# Designing an antibody Fv against a Desulfobulbus excisionase

The target is an excisionase family DNA-binding protein from Desulfobulbus.

Target sequence: MSILNQKYITYAEAQELYSVGRSRLQRLVVNGVIEAYRPGKETLLDSASLHIWFQSTKIKPVARRGRPRRNAPRK

Starting Fv, with heavy chain (HC) and light chain (LC) each numbered sequentially: VH: EVQLQQSGVELVRAGSSVKMSCKASGYTFTNHPMNWVKQRPGQGLEWIGYNKIESDSTTYNEKFKGKTTLTVDKSSNTAYMQLRSLTSEDSAVYFCARRPSFRYGDTREYWGQGTTLTVSS VL: DIQMTQIPSSLSASLGDRVSISCRASQDIDHVLNWYQQKPDGTIKLLIYFANNLESGVPSRFSGSGSGTDYSLTISNLEQEDIATYFCQQWFSKPSTFGGGTKLEIK

Predicted structure:
């Protein structure tokens, strides 16, 4: 199963998908902004709230955060 | 349709306790946290706390710990707020509000009509 | 606690005007900010969540923007039904806190 379609994802998966630092994600989780639970050793994040929050952070255009150009992989 | 029906106007004596209700309908009660908010006349809004009903957990604004107890009855889809040791500072309108549940794909927030509490000497 | 400073406290404008309401947080709230409308009869409804997401059923003349500590609600093409008090709320950090409100009147 592709992790891109999972309802719950790990911190590592979220960092890879959204290019967001772990400390920023941890603050969102600790504060209850992004739902999370720990059924085992890994903390799992609610991908839906994370996605909606991430979309809210997109600012057009951001010079430092411009989209990749050329043939660089786009994730 | 989602509805939050709050209990009616309360006139109570200082020093007593009151328990007000917020009855939910039109959605799966446990899927959404229930928020509680205080509004005093001519003043802004204050967050009291919420009950994360799915996990049976409650989070309070530290300012309201000791003053309030937030509970739920899942069988009747009803959230309750109890206020104790009432003073005139507790006279306000109190709202319940159903939080969004992005996890369940429902971003709607609904507010009850408010319960007006008047505390008399 | 994160303090929310809302400006202006009151606002008078004409039908059809475009107005903006400012909300400043005492620290970065990372877009975790709601905007609410409270009608004169006391009823409250969510307008905007995560700073710039329009709630379902809210007219598109409402929009939210901002980042970091500075956020705004913009209402374009003001209508009579927009007479209300508007509040911002952060829920990035507990306790969640509200701005002091902006009372909007149509002259």
């Amino acid at each position: 199963m592709s992790i891109l379609n999972q309802k719950y994802i790990t911190y590592a998966e979220a960092q890879e998908l959204y290019s967001v630092g772990r400390s920023r994600l941890q603050r969102l989780v600790v504060n209850g902004v992004i739902e999370a639970y720990r059924p085992g050793k890994e903390t799992l994040l609610d991908s839906a709230s994370l996605h909606i929050w991430f979309q809210s952070t997109k600012i057009k255009p951001v010079a430092r955060r411009g989209r990749p150009r050329r043939n660089a992989p786009r994730k | 349709e989602v509805q939050l029906q709050q209990s009616g106007v309360e006139l109570v004596r200082a020093g007593s306790s009151v328990k007000m209700s917020c009855k939910a309908s039109g959605y799966t009660f446990t899927n959404h946290p229930m928020n509680w908010v205080k509004q005093r006349p001519g003043q802004g809004l204050e967050w009291i706390g919420y009950n994360k009903i799915e996990s049976d957990s409650t989070t309070y604004n530290e300012k309201f710990k000791g003053k309030t107890t937030l509970t739920v009855d899942k069988s009747s889809n009803t959230a309750y707020m109890q206020l104790r040791s009432l003073t005139s500072e507790d006279s306000a309108v109190y709202f319940c509000a159903r939080r969004p549940s992005f996890r369940y794909g429902d971003t709607r927030e609904y507010w009850g009509q408010g319960t007006t509490l008047t505390v008399s000497s | 606690d994160i303090q929310m400073t809302q400006i202006p406290s009151s606002l008078s404008a004409s039908l059809g005007d475009r107005v903006s309401i400012s909300c400043r947080a005492s620290q970065d709230i990372d877009h975790v900010l709601n905007w609410y409308q409270q009608k004169p009869d006391g009823t409250i409804k969510l307008l905007i969540y995560f700073a710039n997401n329009l709630e379902s059923g809210v007219p598109s003349r409402f929009s939210g923007s901002g980042s970091g500590t500075d956020y705004s609600l913009t209402i374009s093409n003001l209508e009579q039904e927009d007479i209300a008090t508007y509040f911002c709320q952060q829920w990035f950090s507990k306790p969640s806190t509200f701005g002091g409100g902006t009372k909007l009147e149509i002259k």

All structures and outcomes here come from computation, not from an assay.

## CDR-H3 and the light-chain loops

Step 1 combines HC R103K, LC H31D and LC N53R, and predicted binding is weaker than for the starting design, the first baseline. Originally, HC R103 hydrogen-bonds to target Y8 near the like-charged target K7, LC H31 rests on target S56 and T57, and LC N53 grazes target I52 and S56. The variant has no reliable pose, so its contacts are unknown. Adding charges against an uncharged stretch of helix may be costly.

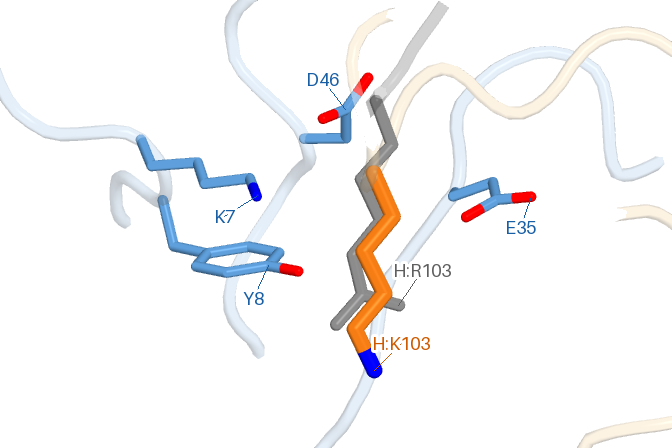
HC R103K, overlaid on the earlier pose, with target K7, Y8, E35 and D46; in close-ups, old side chains are gray, new ones orange and target residues blue. Only one of the repeated predictions is pictured each time, with dashes for its possible hydrogen bonds; the text follows the consensus of the predictions, so the two can differ.

Step 2 tries LC K94I alone, and predicted binding weakens. This CDR-L3 lysine only brushes target V30 and N31, and with isoleucine the model cannot place the Fv with confidence. Such slight contacts do not explain the result.

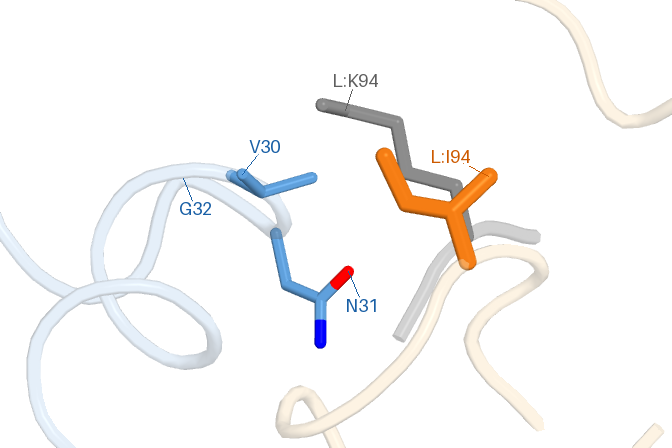
LC K94I with target V30, N31 and G32.

Step 3 makes LC F50W, N52Q and K94S, again with weaker predicted binding. LC F50 lies against target V33, I52 and W53, LC N52 hydrogen-bonds to the backbone of target S56, and LC K94 is peripheral. No dependable pose emerges. Larger side chains might crowd CDR-L2, but the substitutions cannot be separated, and the baseline stays.

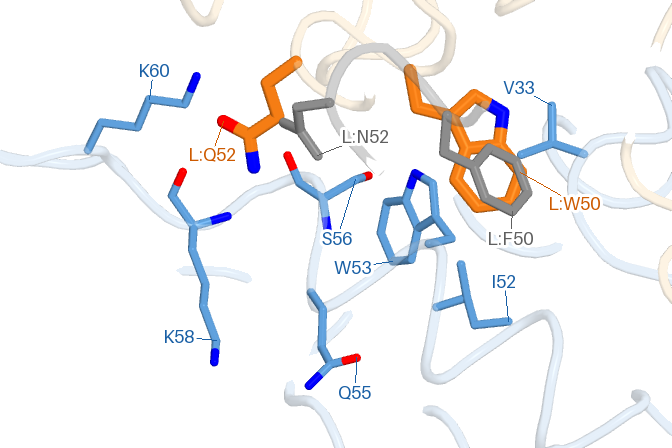
LC F50W and N52Q with target V33, I52, W53, Q55, S56, K58 and K60.

## CDR-L3 and target N31

With HC E54D, LC F92L and LC S93T in step 4, predicted binding is stronger, and all three enter the baseline. LC L92 keeps the phenylalanine's contact with target R27 and its backbone hydrogen bond to target N31, but leaves target L28. Either residue at LC 93 just skims target N31, and HC 54 has no lasting contact before or after. The smaller leucine may seat the loop more easily, though the contacts show no clear cause.

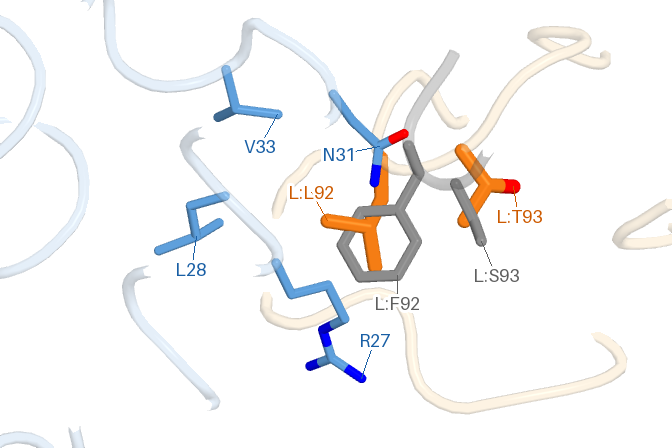
LC F92L and S93T with target R27, L28, N31 and V33.

Step 5 returns to LC K94I, and this time predicted binding is stronger, so it is kept. Where lysine grazes target N31, isoleucine nestles against target V30 and N31, plausibly because a branched hydrocarbon suits the exposed valine. The pose also shifts. LC D30 gains packing on target R24 and loses it on target W53, while LC F50 takes over packing on target S56 from LC H31 and N52. Since the same substitution hurts in step 2, its value evidently depends on the changes from step 4.

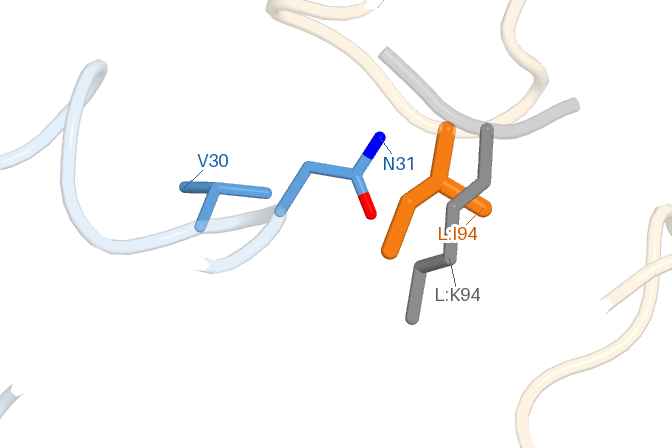
LC K94I with target V30 and N31.

## The target's W53 helix and E35 loop

Step 6 brings LC H31I, F50L and E55Q, and stronger predicted binding makes this the baseline. LC I31 spreads over target W53, S56 and T57, where histidine reaches only target T57. LC L50 retains target I52 and S56 but gives up target V33 and W53, and LC 55 remains off the interface. New hydrogen bonds link HC R99 to target N31 and LC N53 to target S56. Aliphatic side chains may fit this helix more snugly and let polar neighbors approach, but no single substitution can claim the gain.

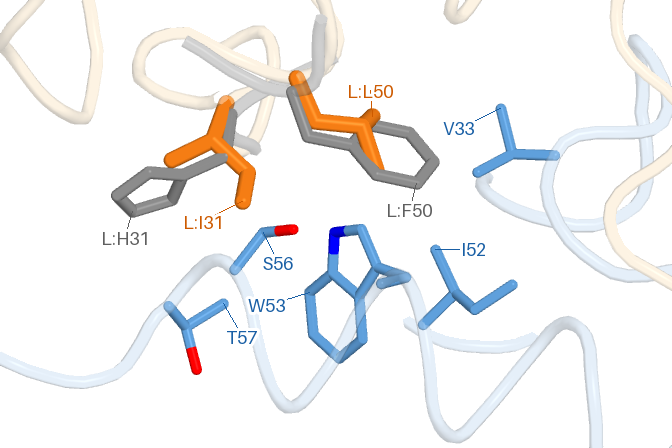
LC F50L and H31I with target V33, I52, W53, S56 and T57.

In step 7, HC R103Y, LC D30G and LC L50N make predicted binding much weaker. In the baseline, HC R103 now lies on target E35 and hydrogen-bonds to target Y37. LC D30 forms a salt bridge with target R24, packs on target R24 and W53, and has a backbone hydrogen bond to the latter. Glycine cannot form that salt bridge, and asparagine at LC 50 is a poor match for target I52. Either could matter, but the variant has no reliable pose to check.

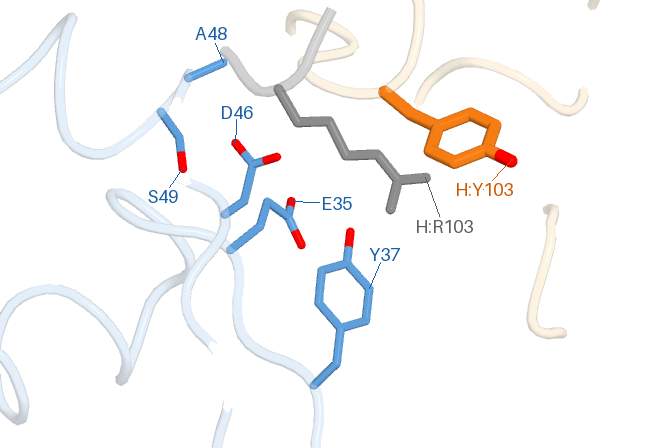
HC R103Y, overlaid on the earlier pose, with target E35, Y37, D46, A48 and S49.

Step 8 tests HC K52N, LC I31N and LC L50F, and predicted binding is far weaker. HC 52 loses its salt bridge with target E35. LC N31 trades the isoleucine's packing for a hydrogen bond to the backbone of target S56, while LC F50 adds target V33 and W53. Hydrogen bonds also disappear from HC R99 to target N31, LC N52 to target K60 and LC N53 to target S56. The ring's wider contact apparently cannot offset these losses.

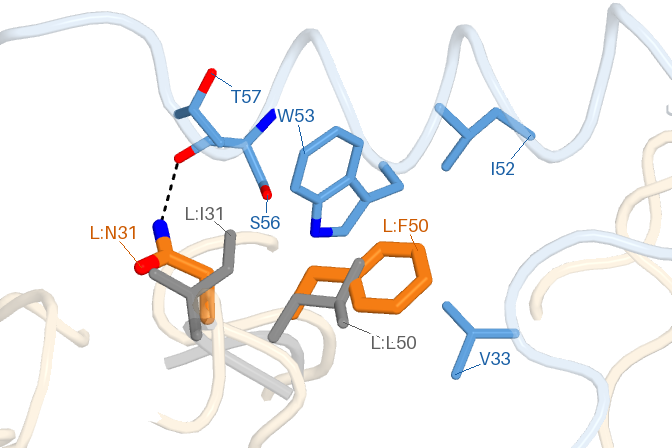
LC L50F and I31N with target V33, I52, W53, S56 and T57.

For step 9, with HC R103Y, LC N52T and LC L92N, predicted binding is also much weaker, and the pose is unresolved. The substitutions remove the arginine beside target E35 and Y37, the asparagine bonded to target S56 and K60, and the leucine that now covers target R27 and L28. A polar residue at LC 92 probably suits that leucine-bearing surface poorly, though its share is unknown.

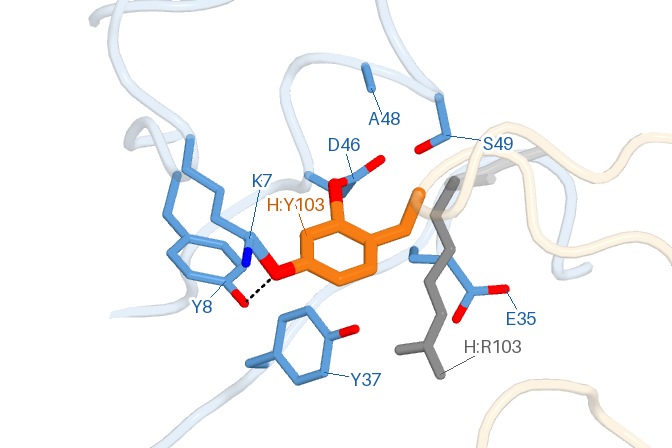
HC R103Y with target K7, Y8, E35, Y37, D46, A48 and S49.

Step 10 pairs HC K52N and LC I31N with LC L92F, giving far weaker predicted binding and no trustworthy pose. HC 52 loses the charge that pairs with target E35, LC 31 turns polar beside target W53, and a bulkier ring faces target R27 and L28. The first two substitutions are shared with step 8, which casts suspicion on them.

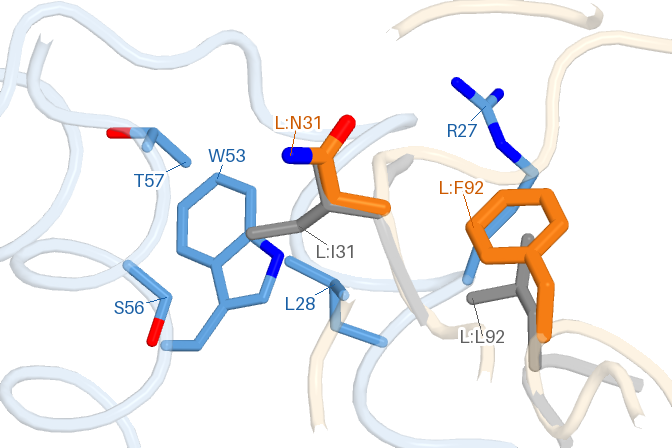
LC L92F and I31N, overlaid on the earlier pose, with target R27, L28, W53, S56 and T57.

Step 11 uses HC K52N, LC L50F and LC W91F, and predicted binding is weaker. LC F91 preserves the tryptophan's packing on target V33 and backbone hydrogen bond to target N31, and LC F50 again adds target V33 and W53. HC R103 replaces HC 52 as the salt-bridge partner of target E35, perhaps softening the loss, but HC R99 loses a hydrogen bond to target N31.

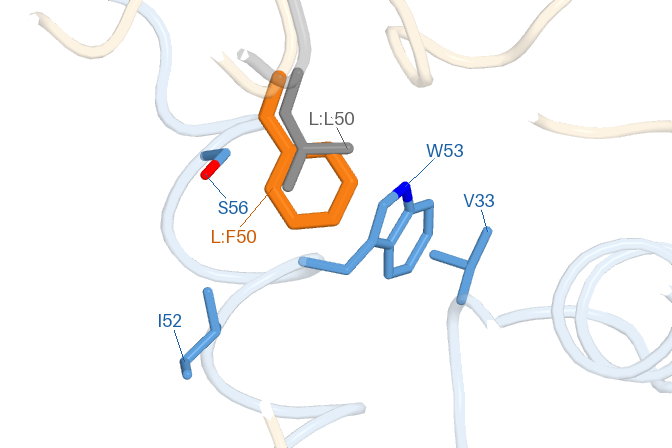
LC L50F with target V33, I52, W53 and S56.

Step 12 makes LC I31N, L50F and W91R, and predicted binding is about the same, so the baseline stands. In a shifted pose, LC N31 bonds to the backbone of target S56 and touches target T57, while LC F50 covers target V33, I52 and W53. LC R91 keeps the tryptophan's contacts, presumably laying its hydrocarbon stem on target V33. LC N52 gains packing on target S56 but loses its bond to target K60, and LC N53 releases target S56.

The salt bridge from HC K52 to target E35 also goes, so it cannot be essential. HC R99 keeps its hold on target N31, unlike in steps 8 and 11, which may help explain the difference.

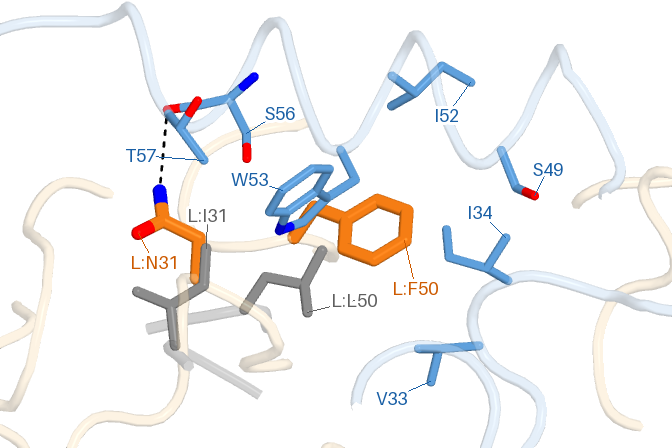
LC L50F and I31N with target V33, I34, S49, I52, W53, S56 and T57.

Step 13 restores starting residues through LC L50F, L92F and I94K, and predicted binding becomes much weaker, with no credible pose. The outgoing side chains cover target I52 and S56, R27 and L28, and V30 and N31, respectively. Because LC F50 is tolerated in step 12, the CDR-L3 pair is the likelier cause.

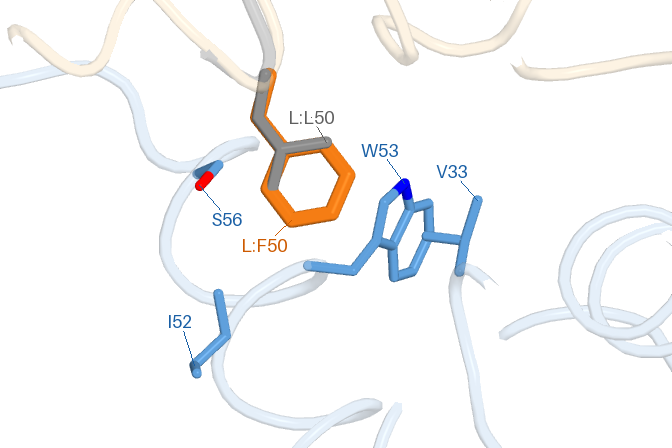
LC L50F, overlaid on the earlier pose, with target V33, I52, W53 and S56.

## The heavy-chain loops and CDR-L1

Step 14 introduces HC R99S, HC R103N and LC D30W, and predicted binding is far weaker. The new contacts cannot be determined. Serine and asparagine are probably too short to reach as the arginines do, HC R99 to the side chain and backbone of target N31 and HC R103 to target E35 and Y37. Tryptophan also lacks the charge to pair with target R24.

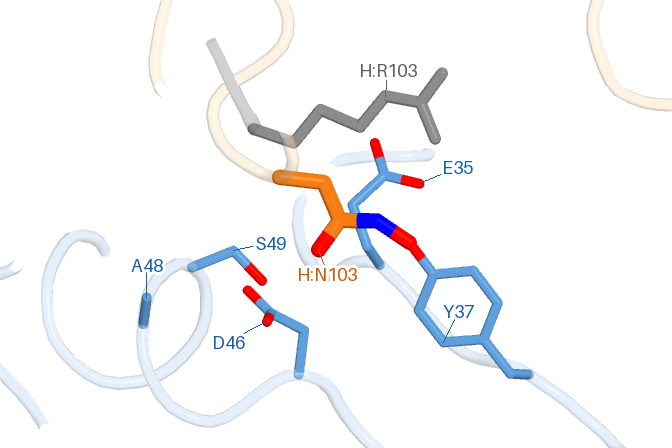
HC R103N with target E35, Y37, D46, A48 and S49.

Step 15 is HC F102P alone, and predicted binding is much weaker, leaving the pose uncertain. The phenylalanine sits on target S49 and I52. Proline offers less hydrophobic surface and restricts the backbone, so lost packing, a distorted CDR-H3 or both could be responsible.

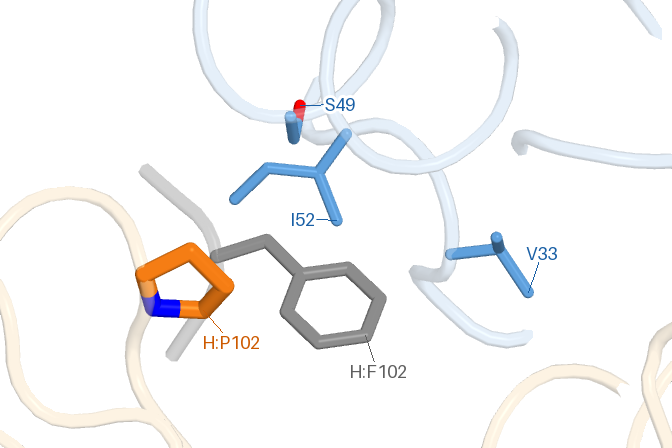
HC F102P, overlaid on the earlier pose, with target V33, S49 and I52.

With HC S55A in step 16, predicted binding is essentially unchanged, and the substitution is not kept. Neither residue makes steady contact with the target, so this CDR-H2 hydroxyl seems dispensable.

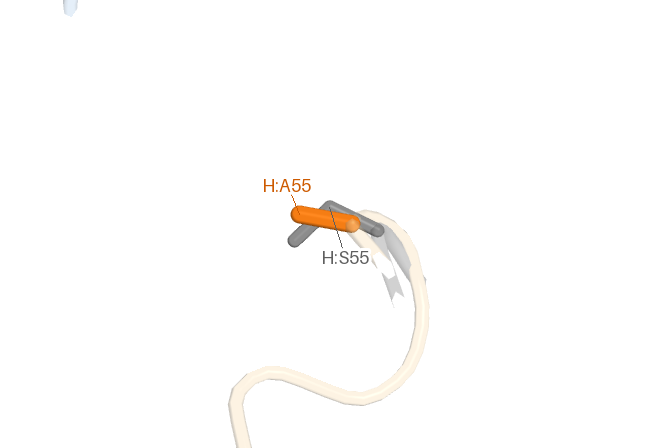
HC S55A, with no target residue near enough to draw.

Step 17 combines HC R99K, HC F102W and LC V32Y, for far weaker predicted binding and no reliable pose. Lysine keeps the charge but lacks the forked group with which HC R99 can engage target N31. The larger rings may overfill the spaces where HC F102 meets target S49 and I52 and LC V32 meets target V33.

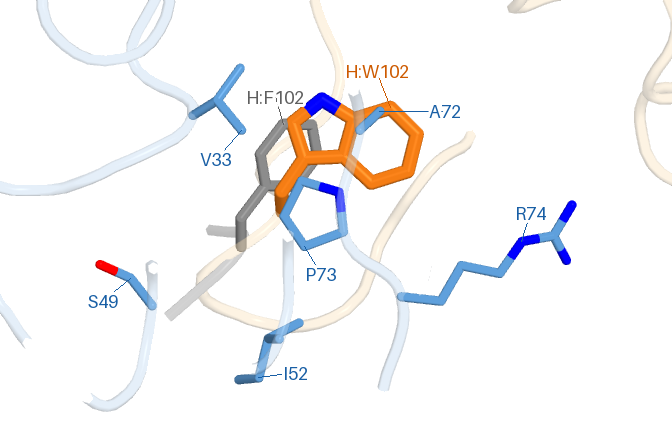
HC F102W with target V33, S49, I52, A72, P73 and R74.

## What this target wants

The best design is the baseline from step 6, carrying HC E54D and LC H31I, F50L, E55Q, F92L, S93T and K94I. Its modelled interface is confident, and its predicted binding is far stronger than at the start.

Final sequence: VH: EVQLQQSGVELVRAGSSVKMSCKASGYTFTNHPMNWVKQRPGQGLEWIGYNKIDSDSTTYNEKFKGKTTLTVDKSSNTAYMQLRSLTSEDSAVYFCARRPSFRYGDTREYWGQGTTLTVSS VL: DIQMTQIPSSLSASLGDRVSISCRASQDIDIVLNWYQQKPDGTIKLLIYLANNLQSGVPSRFSGSGSGTDYSLTISNLEQEDIATYFCQQWLTIPSTFGGGTKLEIK

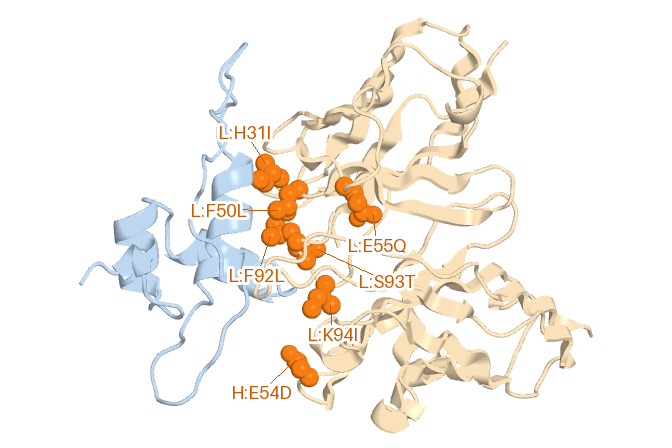
The final complex, with the target pale blue, the binder pale orange and side chains that differ from the start as orange spheres.

The predictions favor moderately sized hydrophobic side chains on the target's helices: HC F102 on target S49 and I52, LC L92 on target R27 and L28, and LC I94 on target V30, with LC V32 covering target V33 in the adjoining loop. LC I31 and L50 suit the helix around target W53, although asparagine and phenylalanine are tolerated there alongside LC R91. Only HC 102 and LC 94 among these are tested singly, and isoleucine at LC 94 helps only after step 4.

Around that packing, the favored design places an acid at LC 30 for target R24, long basic residues at HC 52 and 103 near target E35, and asparagines at LC 52 and 53 for target S56. Target N31 is a hub, held by HC R99 and the backbone of LC 91 and 93. The predictions argue against proline at HC 102 and, less directly, against replacing HC K52, the CDR-H3 arginines or LC D30, or putting larger rings at HC 102 and LC 32.